Tuning a nanobody against a bacterial DUF4177 protein

The target was a 95-residue bacterial sequence from a protein containing a DUF4177 domain. The binding site spanned a helix, neighboring strands and a loop rich in acidic and aromatic residues. All the structures and binding effects here were calculated, and it would take experiments to confirm them.

Target sequence: MHDICVPIPHFKDNEIAEVEIKIGDKRSSFNFRVESFSWEFSDSDFSEVPIEQKIAHLRNNIESYDKGWELVQIFTPPQGSKYIQVLFRQRKLKE

Starting nanobody: EVQLLESGGGLVQPGGSLRLSCAASGRTNGIFTMAWFRQAPGKERELVSEIYVLDDTNYADSVKGRFTISRDNSKNTLYLQMNSLKPEDTAVYYCNAIEYYGRSSSSYWGQGTLVTVSS

In silico complex, binder last:
């Protein structure tokens, strides 16, 4: 049994990347998208938001995301970023 | 959209206690912070206490040790236990929720519940 890994090119937040994999006469199709979620919570009045609160909030956003999409990767945000990006995947059904 | 409904206000003597409730309904998954604010007649609205998604809390100095904020996630309800009440605690108390989802943020307010502390 062999696994293959093929990098997907960079694409924008508002784009869906369509990928088709053919192995012999079997065909699998996937959609990929990147979602951005808040990572800076400047509307809070008291103090700096602890990192664990930010992580818990991200988890809640991902868990409430459309169940037709599955989590693939969470990208590390650059220092000071307002947003954190998440890669989702969806298996396409044949038409 | 989040809808907030406060209850539990009333008239109480100094030194007494009240428990305020705020029922949250609608789309609550994106709520990051819930809070209690209060506004006395002729004064600016002020933050009383807040609670984050992992239940870390903050309190205004004027209420520390007397008030306790808490939340029951199974009922989507925020509470404020107010003990050792003083006449200066007399105000309309408002529930607030701050939602972050995707790139967006929104703030929601209840209608308020009146607390009167008087002999």
């Amino acid at each position: 049994m062999h696994d293959i890994c093929v990098p997907i090119p960079h694409f924008k937040d508002n784009e869906i990347a369509e990928v088709e994999i053919k192995i012999g006469d079997k065909r699998s199709s996937f959609n990929f998208r990147v979602e951005s979620f808040s990572w800076e919570f400047s509307d809070s009045d008291f103090s700096e938001v602890p990192i664990e609160q930010k992580i818990a909030h991200l988890r809640n956003n991902i868990e409430s995301y459309d169940k037709g999409w599955e989590l693939v990767q969470i990208f590390t945000p650059p220092q000071g970023s307002k947003y954190i990006q998440v890669l989702f995947r969806q298996r396409k059904l044949k038409e | 959209e989040v809808q907030l409904l406060e209850s539990g206000g009333g008239l109480v003597q100094p030194g007494g206690s009240l428990r305020l409730s705020c029922a949250a309904s609608g789309r609550t998954n994106g709520i990051f912070t819930m809070a209690w604010f209060r506004q006395a007649p002729g004064k600016e609205r002020e933050l009383v206490s807040e609670i984050y998604v992992l239940d870390d809390t903050n309190y205004a100095d004027s209420v520390k040790g007397r008030f306790t904020i808490s939340r029951d996630n199974s009922k989507n309800t925020l509470y404020l236990q107010m003990n050792s009440l003083k006449p200066e605690d007399t105000a309309v108390y408002y529930c607030n929720a701050i939602e972050y989802y995707g790139r967006s943020s929104s703030s929601y307010w209840g209608q308020g519940t009146l607390v009167t502390v008087s002999s």

Residues are numbered sequentially along each chain, not by an antibody scheme. A script chose the substitutions, all of them in the nanobody. Each mutant was built from the running best and compared with it.

The first mutant was R103->G in CDR3. The arginine formed a salt bridge with target D13, hydrogen-bonded to S36 and lay against S36 and Y83. The substitution was predicted to be harmful, and the starting design remained the running best. No reliable binding pose emerged, probably because glycine offered neither the charge nor the reach for those contacts.

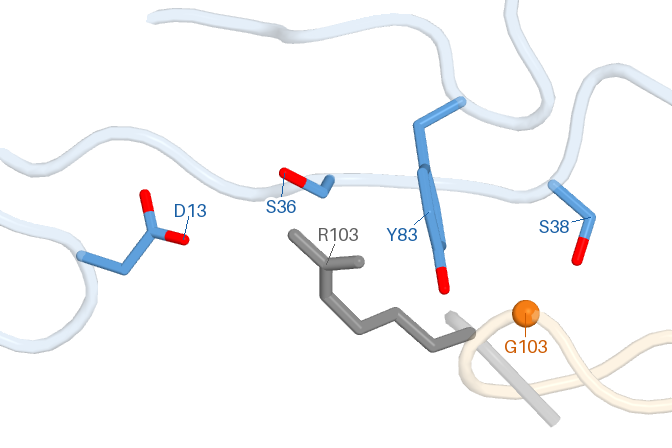
R103->G near target D13, S36, S38 and Y83, with the old side chain in gray, the new in orange and target residues in blue. Here and below, any dashes link polar atoms that lie close in one sampled model; the description keeps to bonds found in a majority of the models.

L54->P changed a CDR2 leucine that rested on E52, Q53 and A56 of the target helix and made a backbone hydrogen bond to Q53. It was computed to be unfavorable. The mutant could not be placed with confidence. Proline lacks a backbone NH and restricts the chain, either of which could have disturbed the fit.

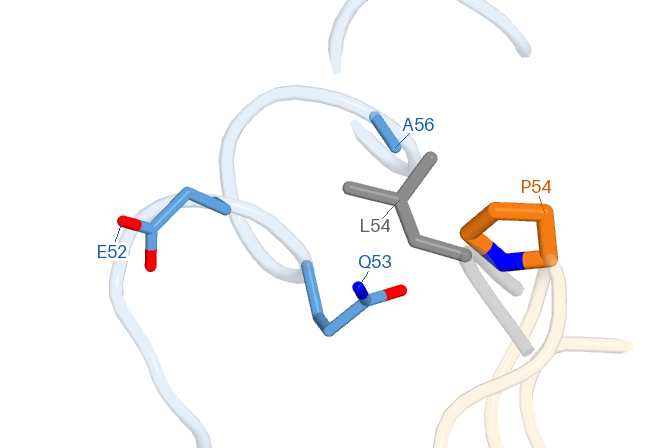
L54->P beside target E52, Q53 and A56.

L54->W put a large aromatic ring in place of that same helix-facing leucine. The prediction was again harmful, with no trustworthy pose. Tryptophan keeps the backbone NH, so the two results together suggested that leucine's size and shape mattered here.

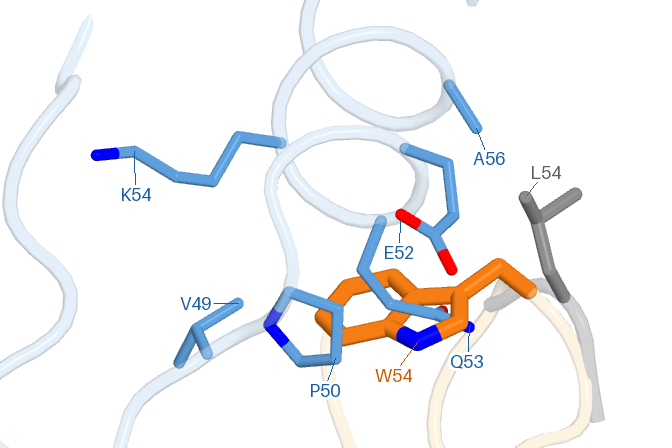
L54->W, overlaid on the earlier design's pose, with target V49, P50, E52, Q53, K54 and A56.

The next mutant paired V53->P with D56->Y in CDR2. Both original residues touched target Q53 and hydrogen-bonded to it, the valine through its backbone. The pair was computed to be unfavorable and left the binding geometry uncertain. The bonds around that glutamine may have been disrupted, but neither substitution could be singled out.

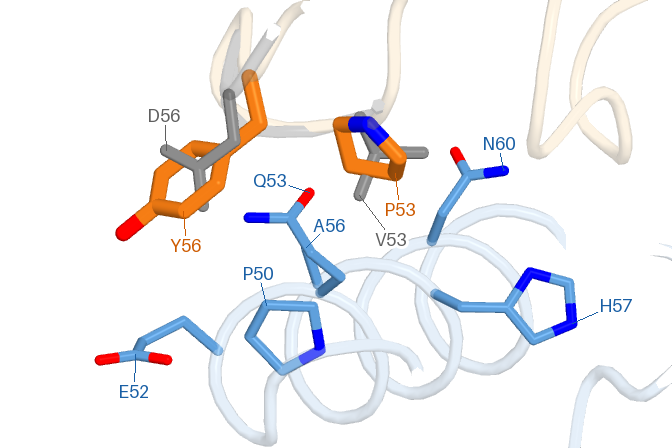
V53->P and D56->Y near target P50, E52, Q53, A56, H57 and N60.

Y101->F removed the hydroxyl from a CDR3 tyrosine that leaned on target N61. This was predicted to be harmless but no real gain, so it was not kept. Phenylalanine touched N61 and also S64, suggesting that the ring was enough at this stage.

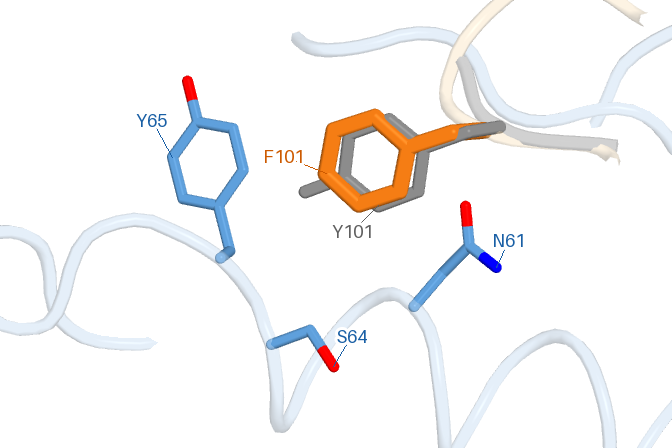
Y101->F with target N61, S64 and Y65.

G102->L and R103->V came together in CDR3. The glycine's backbone hydrogen-bonded to target S38 and N61, while the arginine engaged D13, S36 and Y83. Their combined effect was computed to be unfavorable, and no dependable pose was found. Losing the arginine was a plausible cause, given R103->G, which left the leucine's own effect unknown.

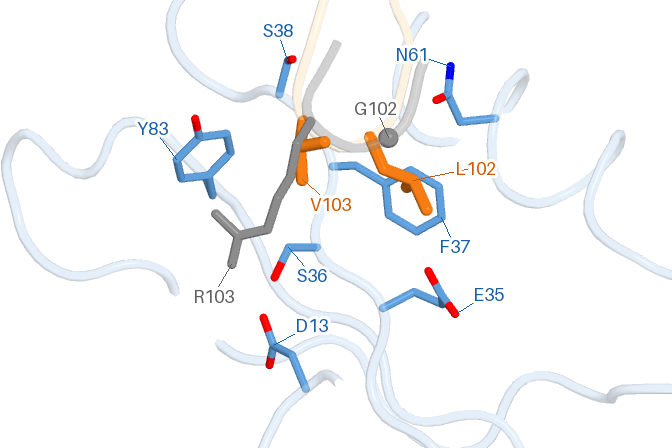
G102->L and R103->V, overlaid on the earlier design's pose, with target D13, E35, S36, F37, S38, N61 and Y83.

F32->L shrank a CDR1 side chain that sat against target F41, V49, Q53 and H57. It was predicted to be helpful, and this mutant became the running best. Leucine kept all those neighbors but Q53, and the backbone of nanobody G30 gained a hydrogen bond to target H57. Meanwhile, nanobody Y100 stopped packing against target D43 and H57, and nanobody G102 lost its bond to target N61. A smaller hydrophobic group may have let CDR1 settle against the helix, though the contacts alone did not explain the gain.

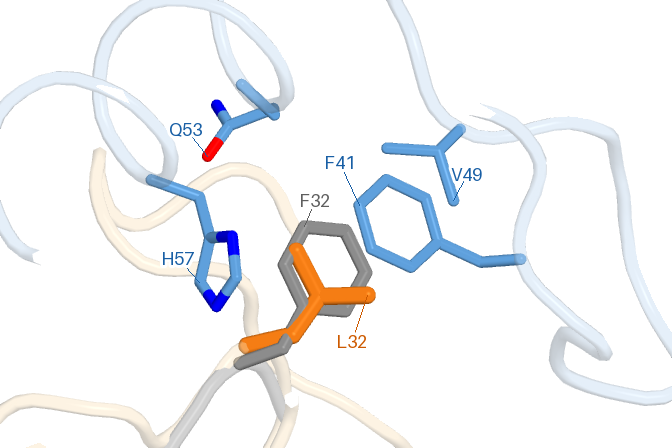
F32->L among target F41, V49, Q53 and H57.

G102->L then returned alongside S107->R, also in CDR3. The glycine held target S38 through backbone hydrogen bonds, and the serine had no consistent partner. This pair was computed to be favorable, and both were carried forward. Leucine preserved the S38 bonds while packing against target E35, F37 and Y65. Arginine formed a salt bridge with target D45 and a hydrogen bond to the backbone of D43. Covering an aromatic patch and bringing positive charge to an acidic loop could both have helped, and this mutant could not separate them.

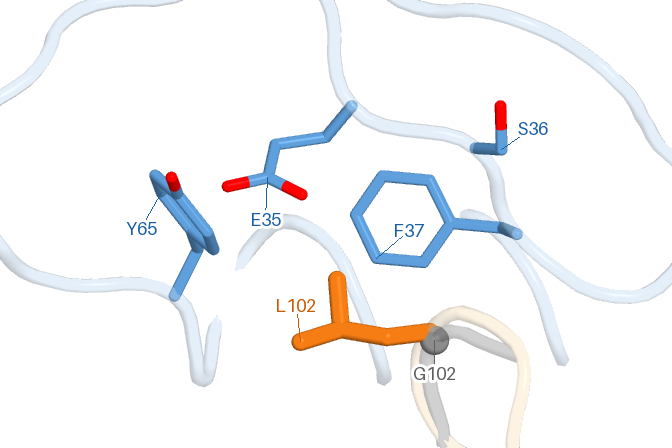
G102->L with target E35, S36, F37 and Y65.

N29->D introduced a negative charge where a CDR1 asparagine touched target S64. The computed effect was neutral, and the running best stood. The similarly shaped aspartate made the same contact, which apparently did not depend on charge.

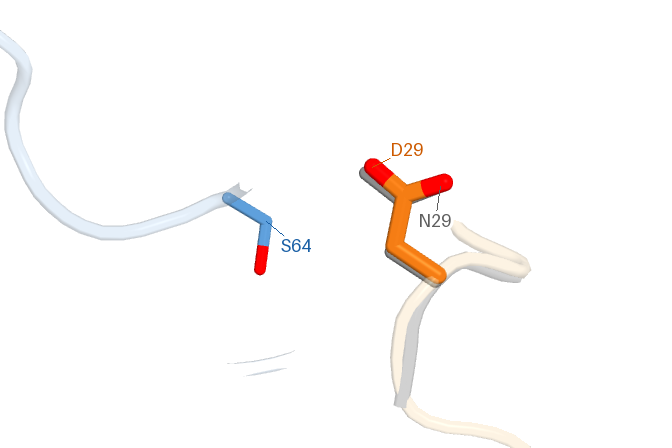
N29->D next to target S64.

Y52->L and L54->H altered CDR2 together. The tyrosine hydrogen-bonded to target S44 and lay against V49 and Q53, while the leucine still met E52, Q53 and A56. The combination was predicted to be very harmful. No credible pose remained. Histidine at 54 fitted the earlier pattern of poorly tolerated replacements, but losing the tyrosine's ring and hydroxyl might have mattered as much.

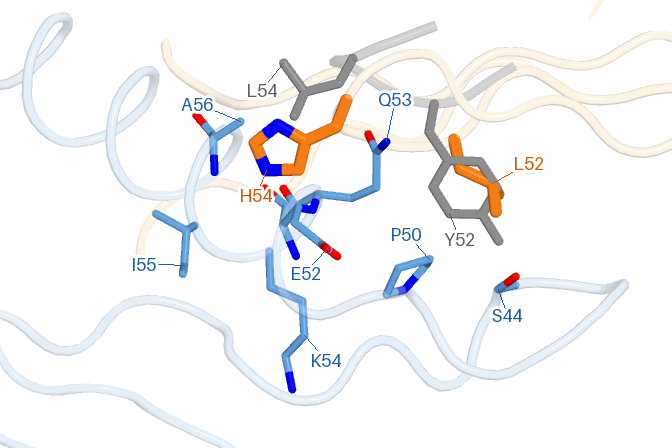
Y52->L and L54->H, overlaid on the earlier design's pose, with target S44, P50, E52, Q53, K54, I55 and A56.

L32->K placed a positive charge where the CDR1 leucine nestled against target F41, V49 and H57. It was computed to be strongly unfavorable, and the complex could not be modelled confidently. Although the target had acidic residues nearby, this spot was largely nonpolar, and burying a charge there was probably costly.

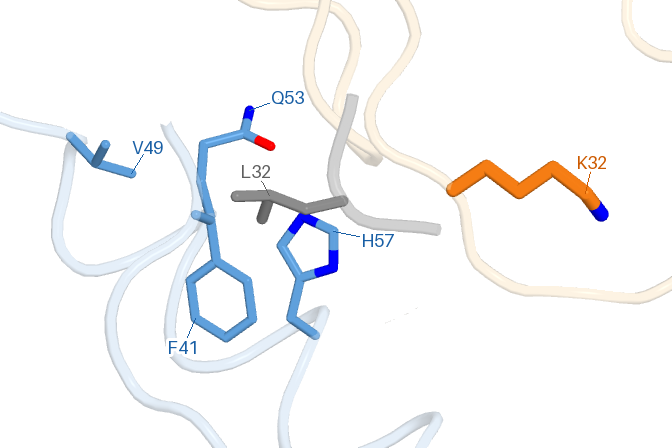
L32->K among target F41, V49, Q53 and H57.

L102->N swapped in a polar side chain of similar size where the leucine covered target E35, F37 and Y65 and bonded to S38 through its backbone. The prediction was sharply harmful. Asparagine retained the S38 bonds and the F37 contact, and even hydrogen-bonded to E35, but no longer packed against E35 or Y65. Hydrophobic coverage seemed to be worth more here than an extra hydrogen bond.

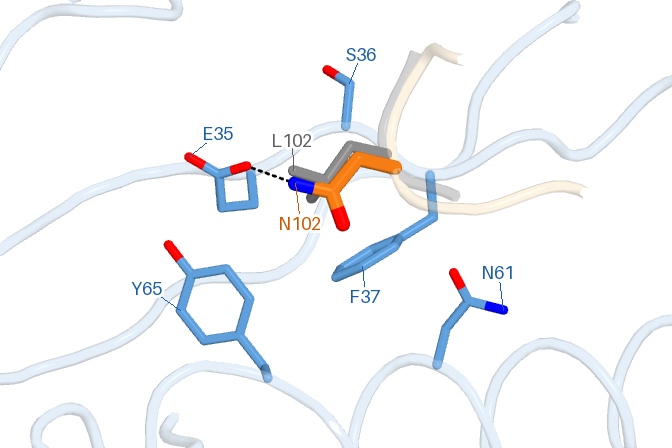
L102->N with target E35, S36, F37, N61 and Y65.

G30->N added a side chain to a CDR1 position whose only contact was its backbone bond to target H57. This was computed to be favorable, giving a new running best. Asparagine kept that bond, rested on target N61, and hydrogen-bonded to S64 and to both the side chain and backbone of N61. Nanobody Y101 also gained packing and a hydrogen bond with target S64, which nanobody N29 stopped touching, and nanobody Y52 reached target P50. An amide can both donate and accept hydrogen bonds, which likely suited this polar stretch of helix.

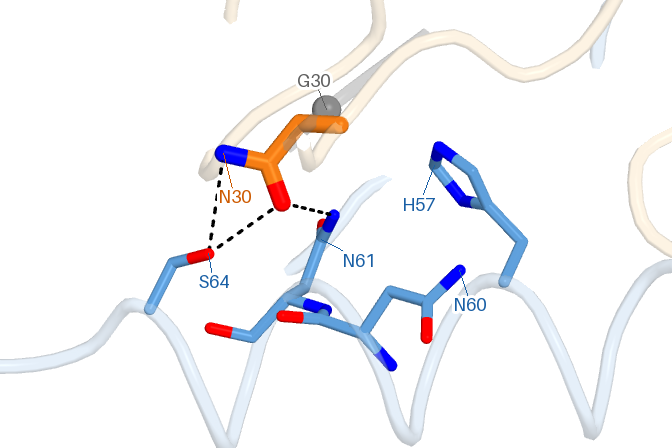
G30->N along target H57, N60, N61 and S64.

Y101->Q replaced the CDR3 tyrosine, which now lay on target N61 and S64 and hydrogen-bonded to the S64 backbone. It was predicted to be very harmful. Glutamine only grazed N61. Hydrogen bonds from nanobody Y52, Y100 and L102 to target S44, D43 and N61, respectively, appeared but did not compensate. Since phenylalanine had been tolerated earlier, the missing ring was the likeliest explanation.

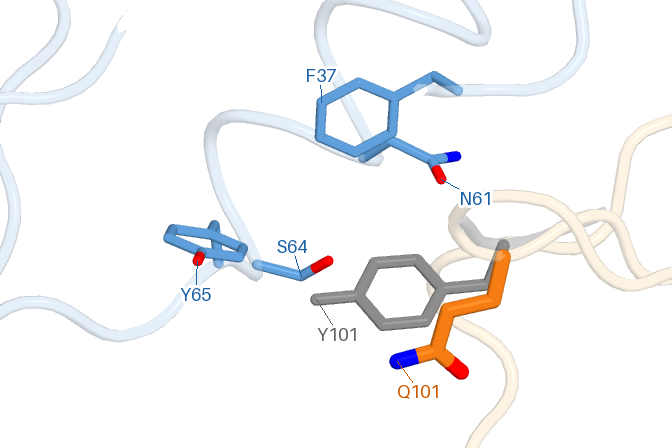
Y101->Q near target F37, N61, S64 and Y65.

I98->V trimmed a CDR3 isoleucine that only brushed target D43, S44 and D45. The substitution was predicted to be harmless, without enough benefit to be adopted. Valine made faint contact with D43 alone, so there had probably been little to lose.

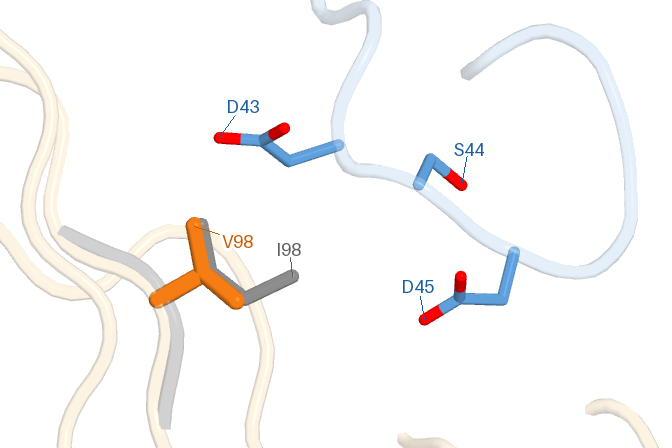
I98->V beside target D43, S44 and D45.

T33->V exchanged a hydroxyl for a methyl group at a CDR1 position with no stable target contact. Its computed effect was negligible, leaving the running best unchanged. Valine reached target F46, but nanobody N58 lost that contact, and nanobody Y52 and V53 stopped packing against target P50 and Q53, respectively. The gain and losses may have cancelled.

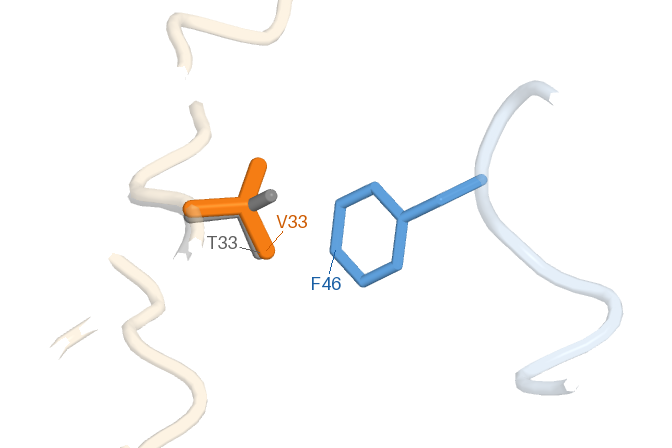
T33->V next to target F46.

The best design overall carried G30->N, F32->L, G102->L and S107->R. It was computed to be far more favorable than the start, although confidence in its predicted interface was only moderate.

Final nanobody: EVQLLESGGGLVQPGGSLRLSCAASGRTNNILTMAWFRQAPGKERELVSEIYVLDDTNYADSVKGRFTISRDNSKNTLYLQMNSLKPEDTAVYYCNAIEYYLRSSSRYWGQGTLVTVSS

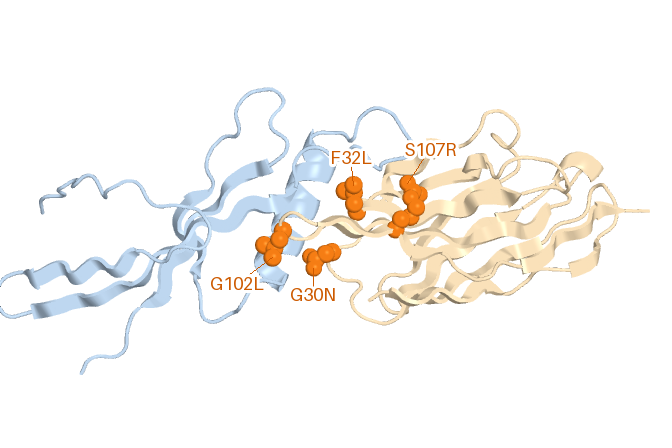
The final complex, with the target in pale blue, the nanobody in pale orange and the side chains that differ from the start as orange spheres.

The predictions favored a nanobody with leucine on two largely nonpolar patches: position 32 against target F41, V49 and H57, and position 102 against target F37 and Y65. Along the target helix, they favored asparagine at 30 and an aromatic ring at 101 for N61 and S64, and leucine at 54 for E52, Q53 and A56. Arginine at 103 paired with target D13, and arginine at 107 with target D45, though the latter was never tested alone. Nanobody Y52, V53 and D56 surrounded target Q53 and looked worth keeping, on the evidence of double mutants only, while positions 29, 33 and 98 tolerated conservative changes. The things to avoid, by these predictions, were charged or polar side chains on the nonpolar patches, proline or bulky rings at 54, and losing either the ring at 101 or the arginine at 103.